# Fitting a nanobody to a helical face of cysteinyl-tRNA synthetase

This site on cysteinyl-tRNA synthetase posed a problem of mixed chemistry. Its helices displayed phenylalanine, leucine and alanine among amides and charged groups, so a nanobody (VHH) had to cover greasy surface without stranding polar atoms away from water or a partner.

Target sequence: MMEFNMFNYLKLKGLDNSELAKHFEKIDETNENINSILEKNPGAILKEIKVTYLDEEKKHIQFDINIEVVNN

Starting nanobody: QLQLVESGGGLVQPGGSLRLSCAASGFTFSDDWMAWVRQPHGKGLEYIATIFDDSDDIYYSDSVKGRFTISRDNAKNTLYLQMNSLKPEDTAMYYCARLYSEKSPGGYYKGQGTQVTVSS

Predicted complex (target, then binder):
Amino acid sequence: MMEFNMFNYLKLKGLDNSELAKHFEKIDETNENINSILEKNPGAILKEIKVTYLDEEKKHIQFDINIEVVNN
Amino acid sequence: QLQLVESGGGLVQPGGSLRLSCAASGFTFSDDWMAWVRQPHGKGLEYIATIFDDSDDIYYSDSVKGRFTISRDNAKNTLYLQMNSLKPEDTAMYYCARLYSEKSPGGYYKGQGTQVTVSS
């Protein structure tokens, strides 16, 4: 019932507020995608979101999403 | 339940000003991370501003920096966006969003939006 909140997840994972603001649109888009997957797949579990910066200036963030679908 | 209601949009000429309000209910507003975002017609959401704490941790997108000011009034449970020096490219549906609160951890929410149109 409660939607997954990627901003909350990333803050707890250690991103600071400037990083969250800088990458707001990417985070929001990814969050919508994750929630869509979880809604369409009852029983799916979000295992991990791996955060990688593709450049030293932190201009390009990459999220690798690990969702496990529990097939009954 | 949590509710966010935006108001204050309208039609304004280039160079004009508007003040948007976002009335929040269903949660304790203080310490919540709040944001303004906008969506131009037919485009994706664009980040405008965040206020992560009371009033000391504020960020703006480059497109609005120096022209827009985010603020909050915790006694009224209201988030504000003062928009000055408006341009046609500021035309969009404007949404407030609740991002996070340690006191009431919960979902990410956006309101219904208020339309801002900047046109001659």
């Amino acid at each position: 019932m409660m939607e997954f909140n990627m901003f909350n997840y990333l803050k707890l994972k250690g991103l600071d507020n400037s990083e969250l603001a800088k990458h707001f649109e990417k985070i929001d888009e990814t969050n919508e995608n994750i929630n869509s997957i979880l809604e369409k797949n009852p029983g799916a579990i979000l295992k991990e979101i791996k955060v990688t910066y593709l450049d030293e200036e932190k201009k390009h963030i990459q999220f690798d999403i690990n969702i496990e679908v529990v097939n009954n | 339940q949590l509710q966010l209601v935006e108001s204050g949009g309208g039609l304004v000429q280039p160079g004009g000003s508007l003040r948007l309000s976002c009335a929040a209910s269903g949660f304790t507003f203080s310490d919540d991370w709040m944001a303004w975002v906008r969506q131009p017609h037919g485009k994706g959401l664009e980040y405008i501003a965040t206020i992560f704490d009371d009033s000391d941790d504020i960020y703006y997108s480059d497109s609005v920096k120096g022209r827009f000011t985010i603020s909050r009034d915790n006694a009224k449970n209201t988030l504000y966006l003062q928009m000055n020096s408006l341009k046609p490219e500021d035309t969009a549906m404007y949404y407030c969003a609740r991002l996070y609160s340690e006191k009431s951890p919960g979902g990410y929410y956006k309101g219904q939006g208020t339309q801002v149109t900047v046109s001659s």

All structures and outcomes here came from a prediction model, not from lab measurements. Residues are numbered sequentially along each chain, not by an antibody scheme, and the parent sequence means the best design going into a round.

## Round 1: Y109->K

Against the parent sequence, Y109->K was predicted to give a better binder, and it was carried forward. Neither tyrosine nor lysine touched the target consistently here, so the contacts did not explain the gain.

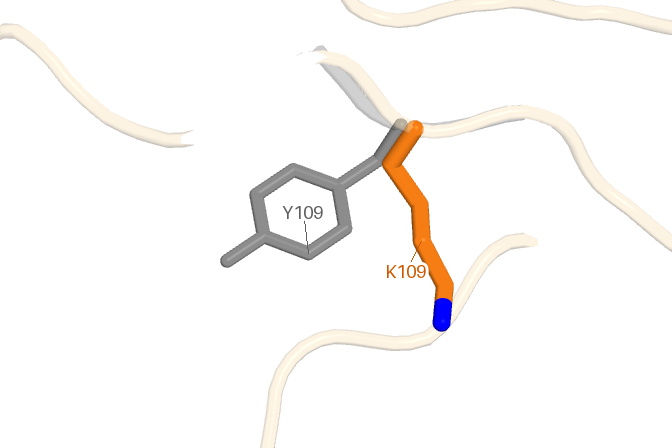
Y109->K, with no target residue near enough to draw; close-ups show the old side chain in gray, the new one in orange and target residues in blue. Throughout, dashed lines are the polar contacts of just the one model drawn; the discussion ignores those that don't recur across predictions.

## Round 2: Y59->A

The predicted effect of Y59->A was weaker binding, so tyrosine stayed. Its ring had covered target N17, S18 and A21, whereas alanine made no lasting contact. Binder Y47 and T50 also lost their packing against target E25 and F24, respectively, suggesting that the loosening spread.

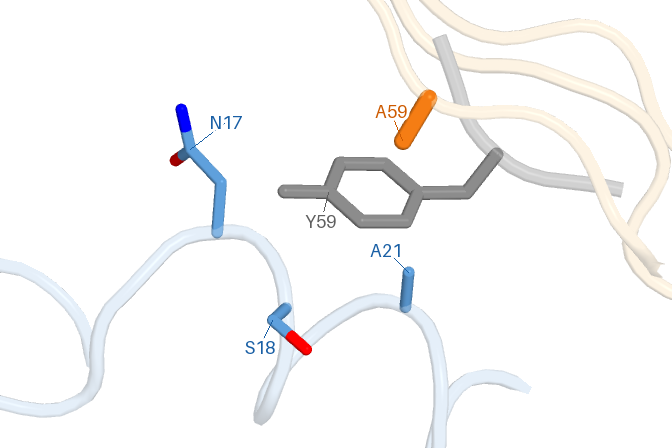
Y59->A beside target N17, S18 and A21.

## Round 3: L99->F

Carrying L99->F, the nanobody was predicted to bind better than the parent sequence, and the change was kept. Both residues lay against target F7 and F24 and hydrogen-bonded to target N5 through the backbone. A larger aromatic side chain probably fitted those two rings better, enough to outweigh a lost salt bridge between binder K110 and target D28.

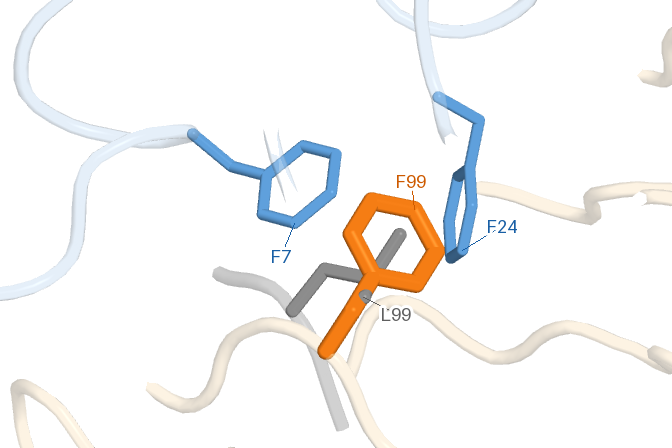
L99->F beside target F7 and F24.

## Round 4: D57->T

Predicted affinity fell far below that of the parent sequence with D57->T, which was dropped. Aspartate had rested against target N17 and hydrogen-bonded to it, while the threonine variant could not be placed reliably. A neutral, branched side chain may have been a poor substitute for a carboxylate facing that amide.

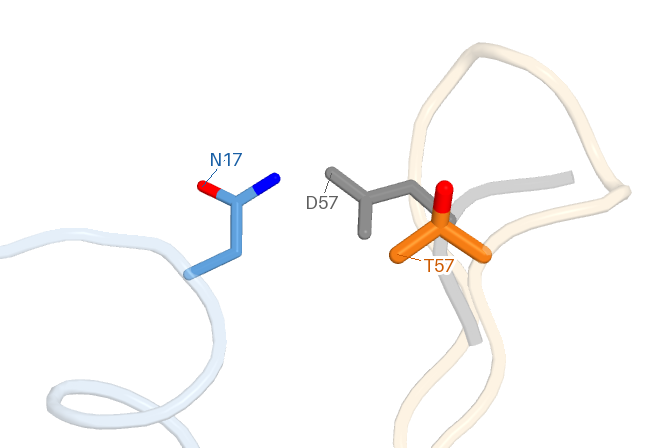
D57->T beside target N17.

## Round 5: F52->Y

The short version for F52->Y: much worse predicted binding, and the change was discarded. Phenylalanine had sat against target N17 and L20, but tyrosine left the binding arrangement uncertain. The only addition was a hydroxyl, which perhaps found neither room nor a partner.

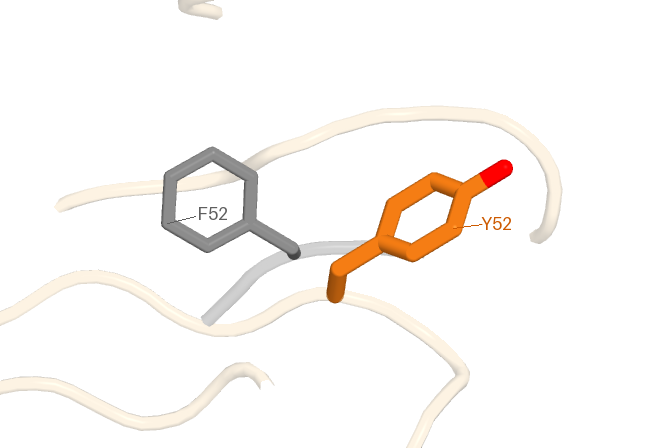
F52->Y, with the old binder laid onto the new pose and no target residue near enough to draw.

## Round 6: F52->I

F52->I was computed to make a far worse binder and was also dropped. No trustworthy complex emerged to show what became of the contacts with target N17 and L20. Isoleucine is hydrophobic too, so the flat shape and reach of phenylalanine seemed to matter.

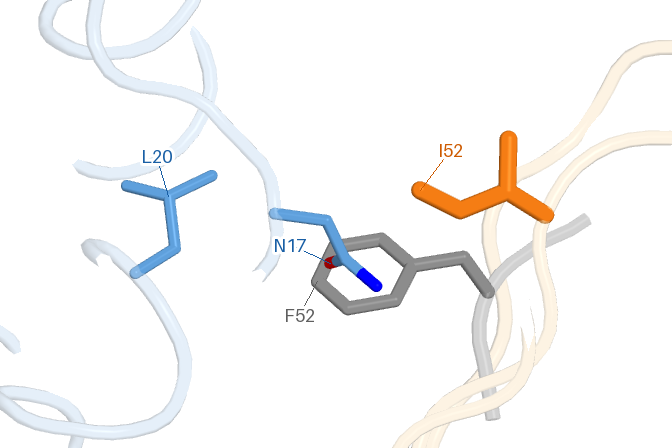
F52->I beside target N17 and L20.

## Round 7: Y59->I

Against the parent sequence, Y59->I was predicted to leave a poorer binder and was not kept. Isoleucine still met target N17, S18 and A21, so the list of partners did not explain the loss. A broad ring may have covered them more snugly.

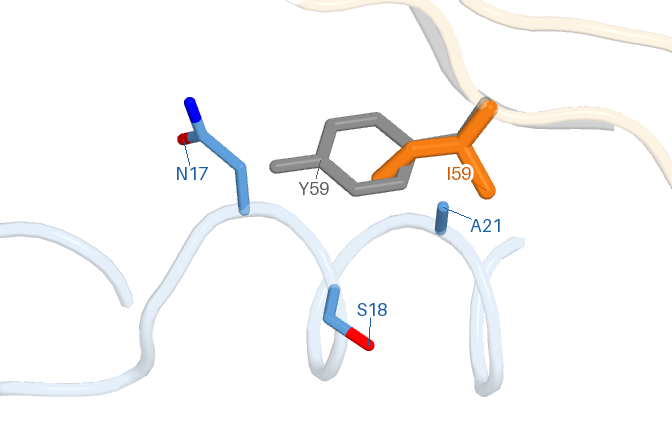
Y59->I beside target N17, S18 and A21.

## Round 8: Y108->H

The expected effect of Y108->H was much weaker binding, so tyrosine remained. Histidine kept the hydrogen bond to target D28 but gave up tyrosine's packing against target F7 and D28. Binder V37 also lost target F24, although binder F52 gained target A21. The hydrogen bond apparently could not make up for the smaller, more polar ring.

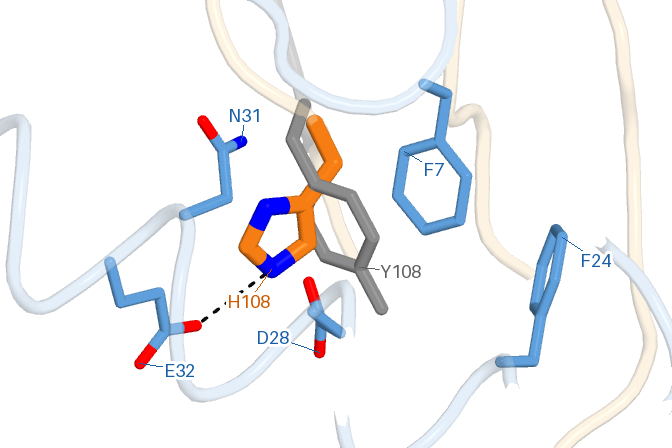
Y108->H among target F7, F24, D28, N31 and E32.

## Round 9: D57->Y

Carrying D57->Y, the nanobody was expected to bind far worse than the parent sequence, and the change was rejected. Aspartate's hydrogen bond to target N17 gave way to an unresolved interface. Tyrosine can hydrogen-bond as well, but its bulky ring probably put the hydroxyl out of position.

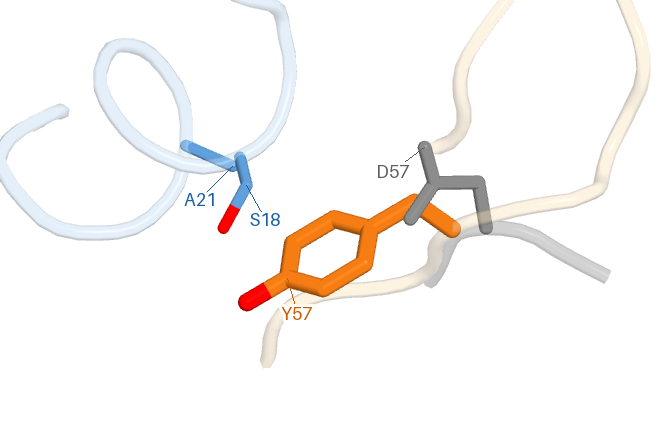
D57->Y near target S18 and A21, with the old binder laid onto the new pose.

## Round 10: Y59->L

Computed affinity diminished with Y59->L, so the parent sequence stood. Leucine held on to target A21 but lost target N17 and S18, and binder F52 slipped off target L20. As with alanine and isoleucine, an aliphatic group seemed unable to replace the tyrosine ring.

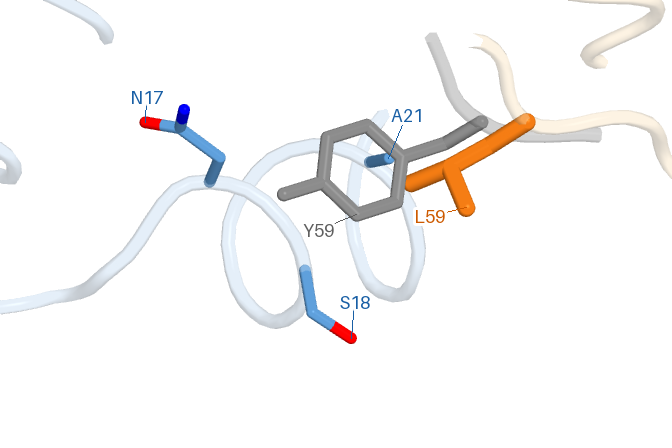
Y59->L beside target N17, S18 and A21.

## Round 11: D57->L

In short, D57->L meant much worse predicted binding, and aspartate stayed. Leucine has a similar branching pattern but cannot offer target N17 a side-chain hydrogen bond, and the model found no convincing placement. Together with threonine and tyrosine, this pointed to a need for the carboxylate itself.

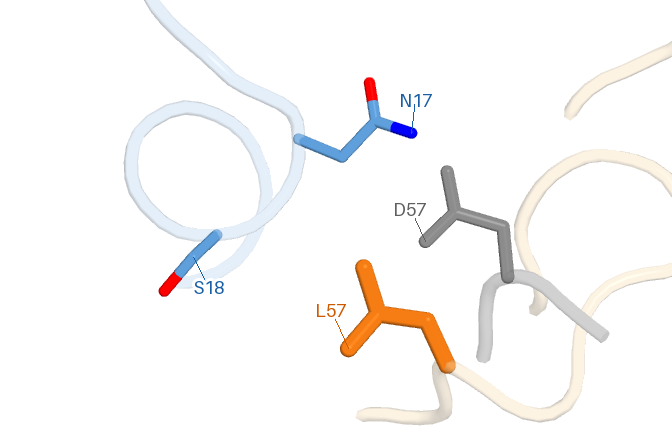
D57->L beside target N17 and S18.

## Round 12: Y108->D

Y108->D made for a far worse predicted binder and was set aside. Tyrosine had leaned on target F7 and D28 and hydrogen-bonded to the latter, whereas aspartate yielded no dependable structure. Losing the ring and bringing a negative charge toward target D28 could both have hurt.

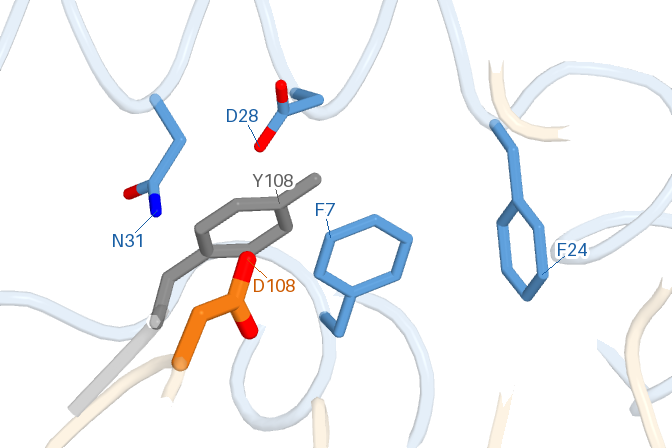
Y108->D among target F7, F24, D28 and N31.

## Round 13: F52->H

Against the parent sequence, F52->H was predicted to leave a much poorer binder, so phenylalanine was retained. Where it had touched target N17 and L20, histidine's contacts could not be assigned with confidence. The smaller, more polar ring was presumably a poor match for the target's leucine.

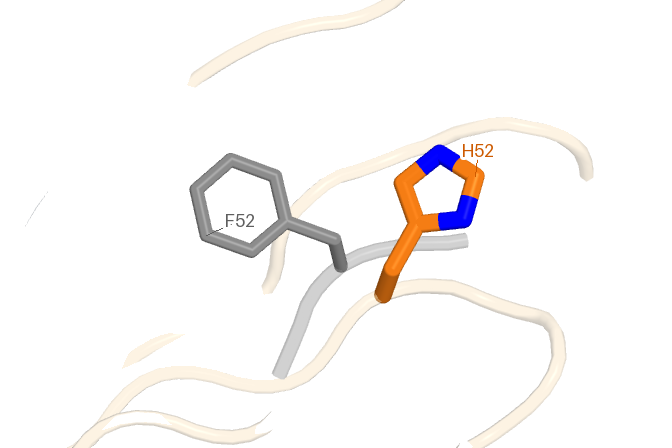
F52->H, with the old binder laid onto the new pose and no target residue within drawing range.

## Round 14: W33->V

The predicted effect of W33->V was far weaker binding, and it was not adopted. Tryptophan had spanned target K11 and L20, but with valine the model settled on no clear arrangement. An indole can cover both a leucine and the hydrocarbon stem of a lysine, a reach valine probably lacked.

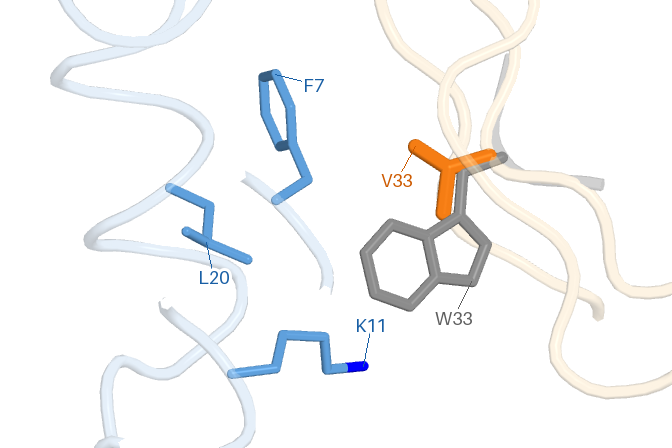
W33->V beside target F7, K11 and L20.

## Round 15: F99->Y

Carrying F99->Y, the nanobody was modelled as binding far worse than the parent sequence, so phenylalanine stayed. Tyrosine still contacted target F7 and F24, but the backbone hydrogen bond to target N5 disappeared. Fitting a hydroxyl into this greasy patch may have displaced the loop.

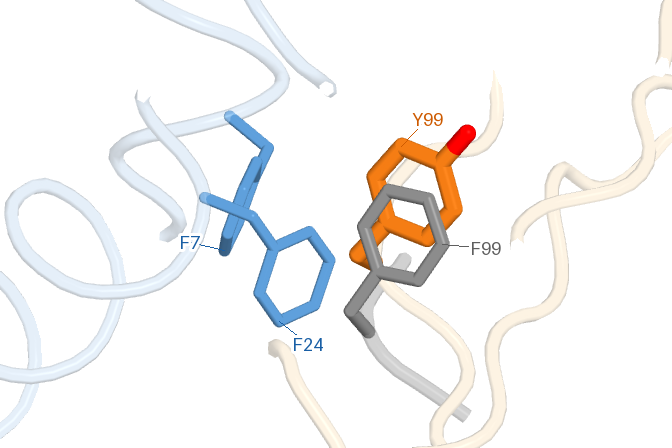
F99->Y beside target F7 and F24.

## Round 16: Y100->G

Predicted affinity improved with Y100->G, which joined the parent sequence. Tyrosine had packed against target N8, while glycine only grazed target N5 and N8. However, binder S101 gained a backbone hydrogen bond to target N8, and binder E102 gained packing and a salt bridge with target K11. Glycine plausibly let the loop settle into these contacts, offsetting the lost hydrogen bond between binder Y108 and target D28.

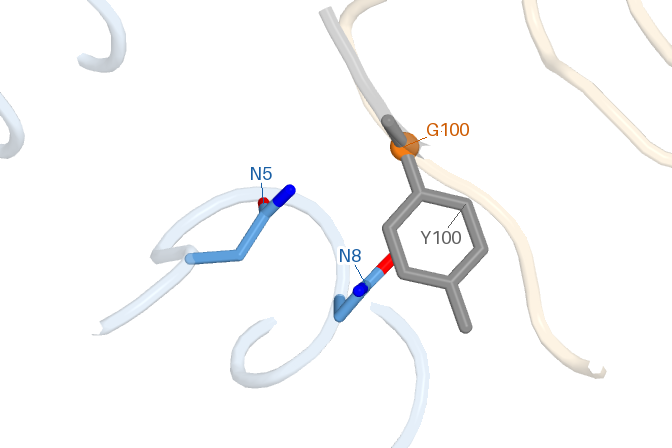
Y100->G beside target N5 and N8.

## Round 17: G107->F

The short version for G107->F: worse predicted binding, so glycine was kept. It had brushed target E3 and N5, and phenylalanine merely skimmed the latter. Binder Y108 regained its hydrogen bond to target D28, but binder E102 lost its packing against target K11. The ring may have disturbed the loop while adding little contact.

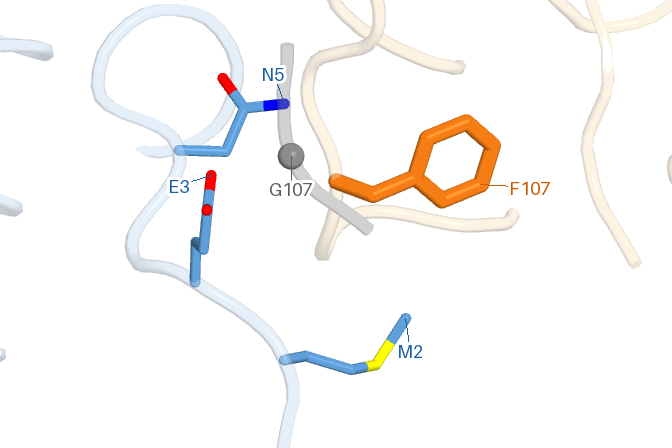
G107->F near target M2, E3 and N5.

## The resulting design

The best design combined Y109->K, L99->F and Y100->G. It was predicted to bind far better than the start, with moderate confidence in its modelled interface.

Final sequence: QLQLVESGGGLVQPGGSLRLSCAASGFTFSDDWMAWVRQPHGKGLEYIATIFDDSDDIYYSDSVKGRFTISRDNAKNTLYLQMNSLKPEDTAMYYCARFGSEKSPGGYKKGQGTQVTVSS

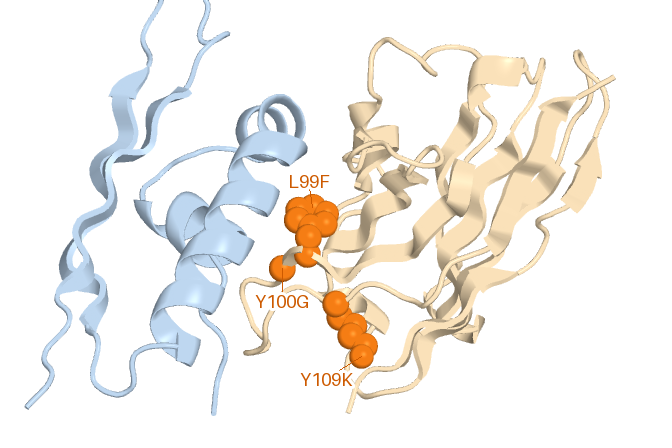
The whole final complex, with the target pale blue, the binder pale orange and side chains that differ from the start as orange spheres.

## What this target wants from a binder

The predictions favored aromatic cover for the hydrophobic face: binder F99 on target F7 and F24, binder Y108 on target F7 and D28, and binder W33 across target F7, K11 and L20. Binder A35, V37, Y47 and T50 also surrounded target F24 but were never varied.

Around target N17, they favored phenylalanine at binder position 52, a hydrogen-bonding aspartate at 57 and a broad tyrosine at 59. Glycine was preferred at binder position 100, apparently helping its neighbors reach target N8 and K11, and lysine at 109 helped without any steady contact.

The predictions argued against adding hydroxyls to binder F52 or F99, trading the rings at 33, 52, 59 or 108 for smaller side chains, removing the carboxylate at 57, and putting a bulky ring at 107.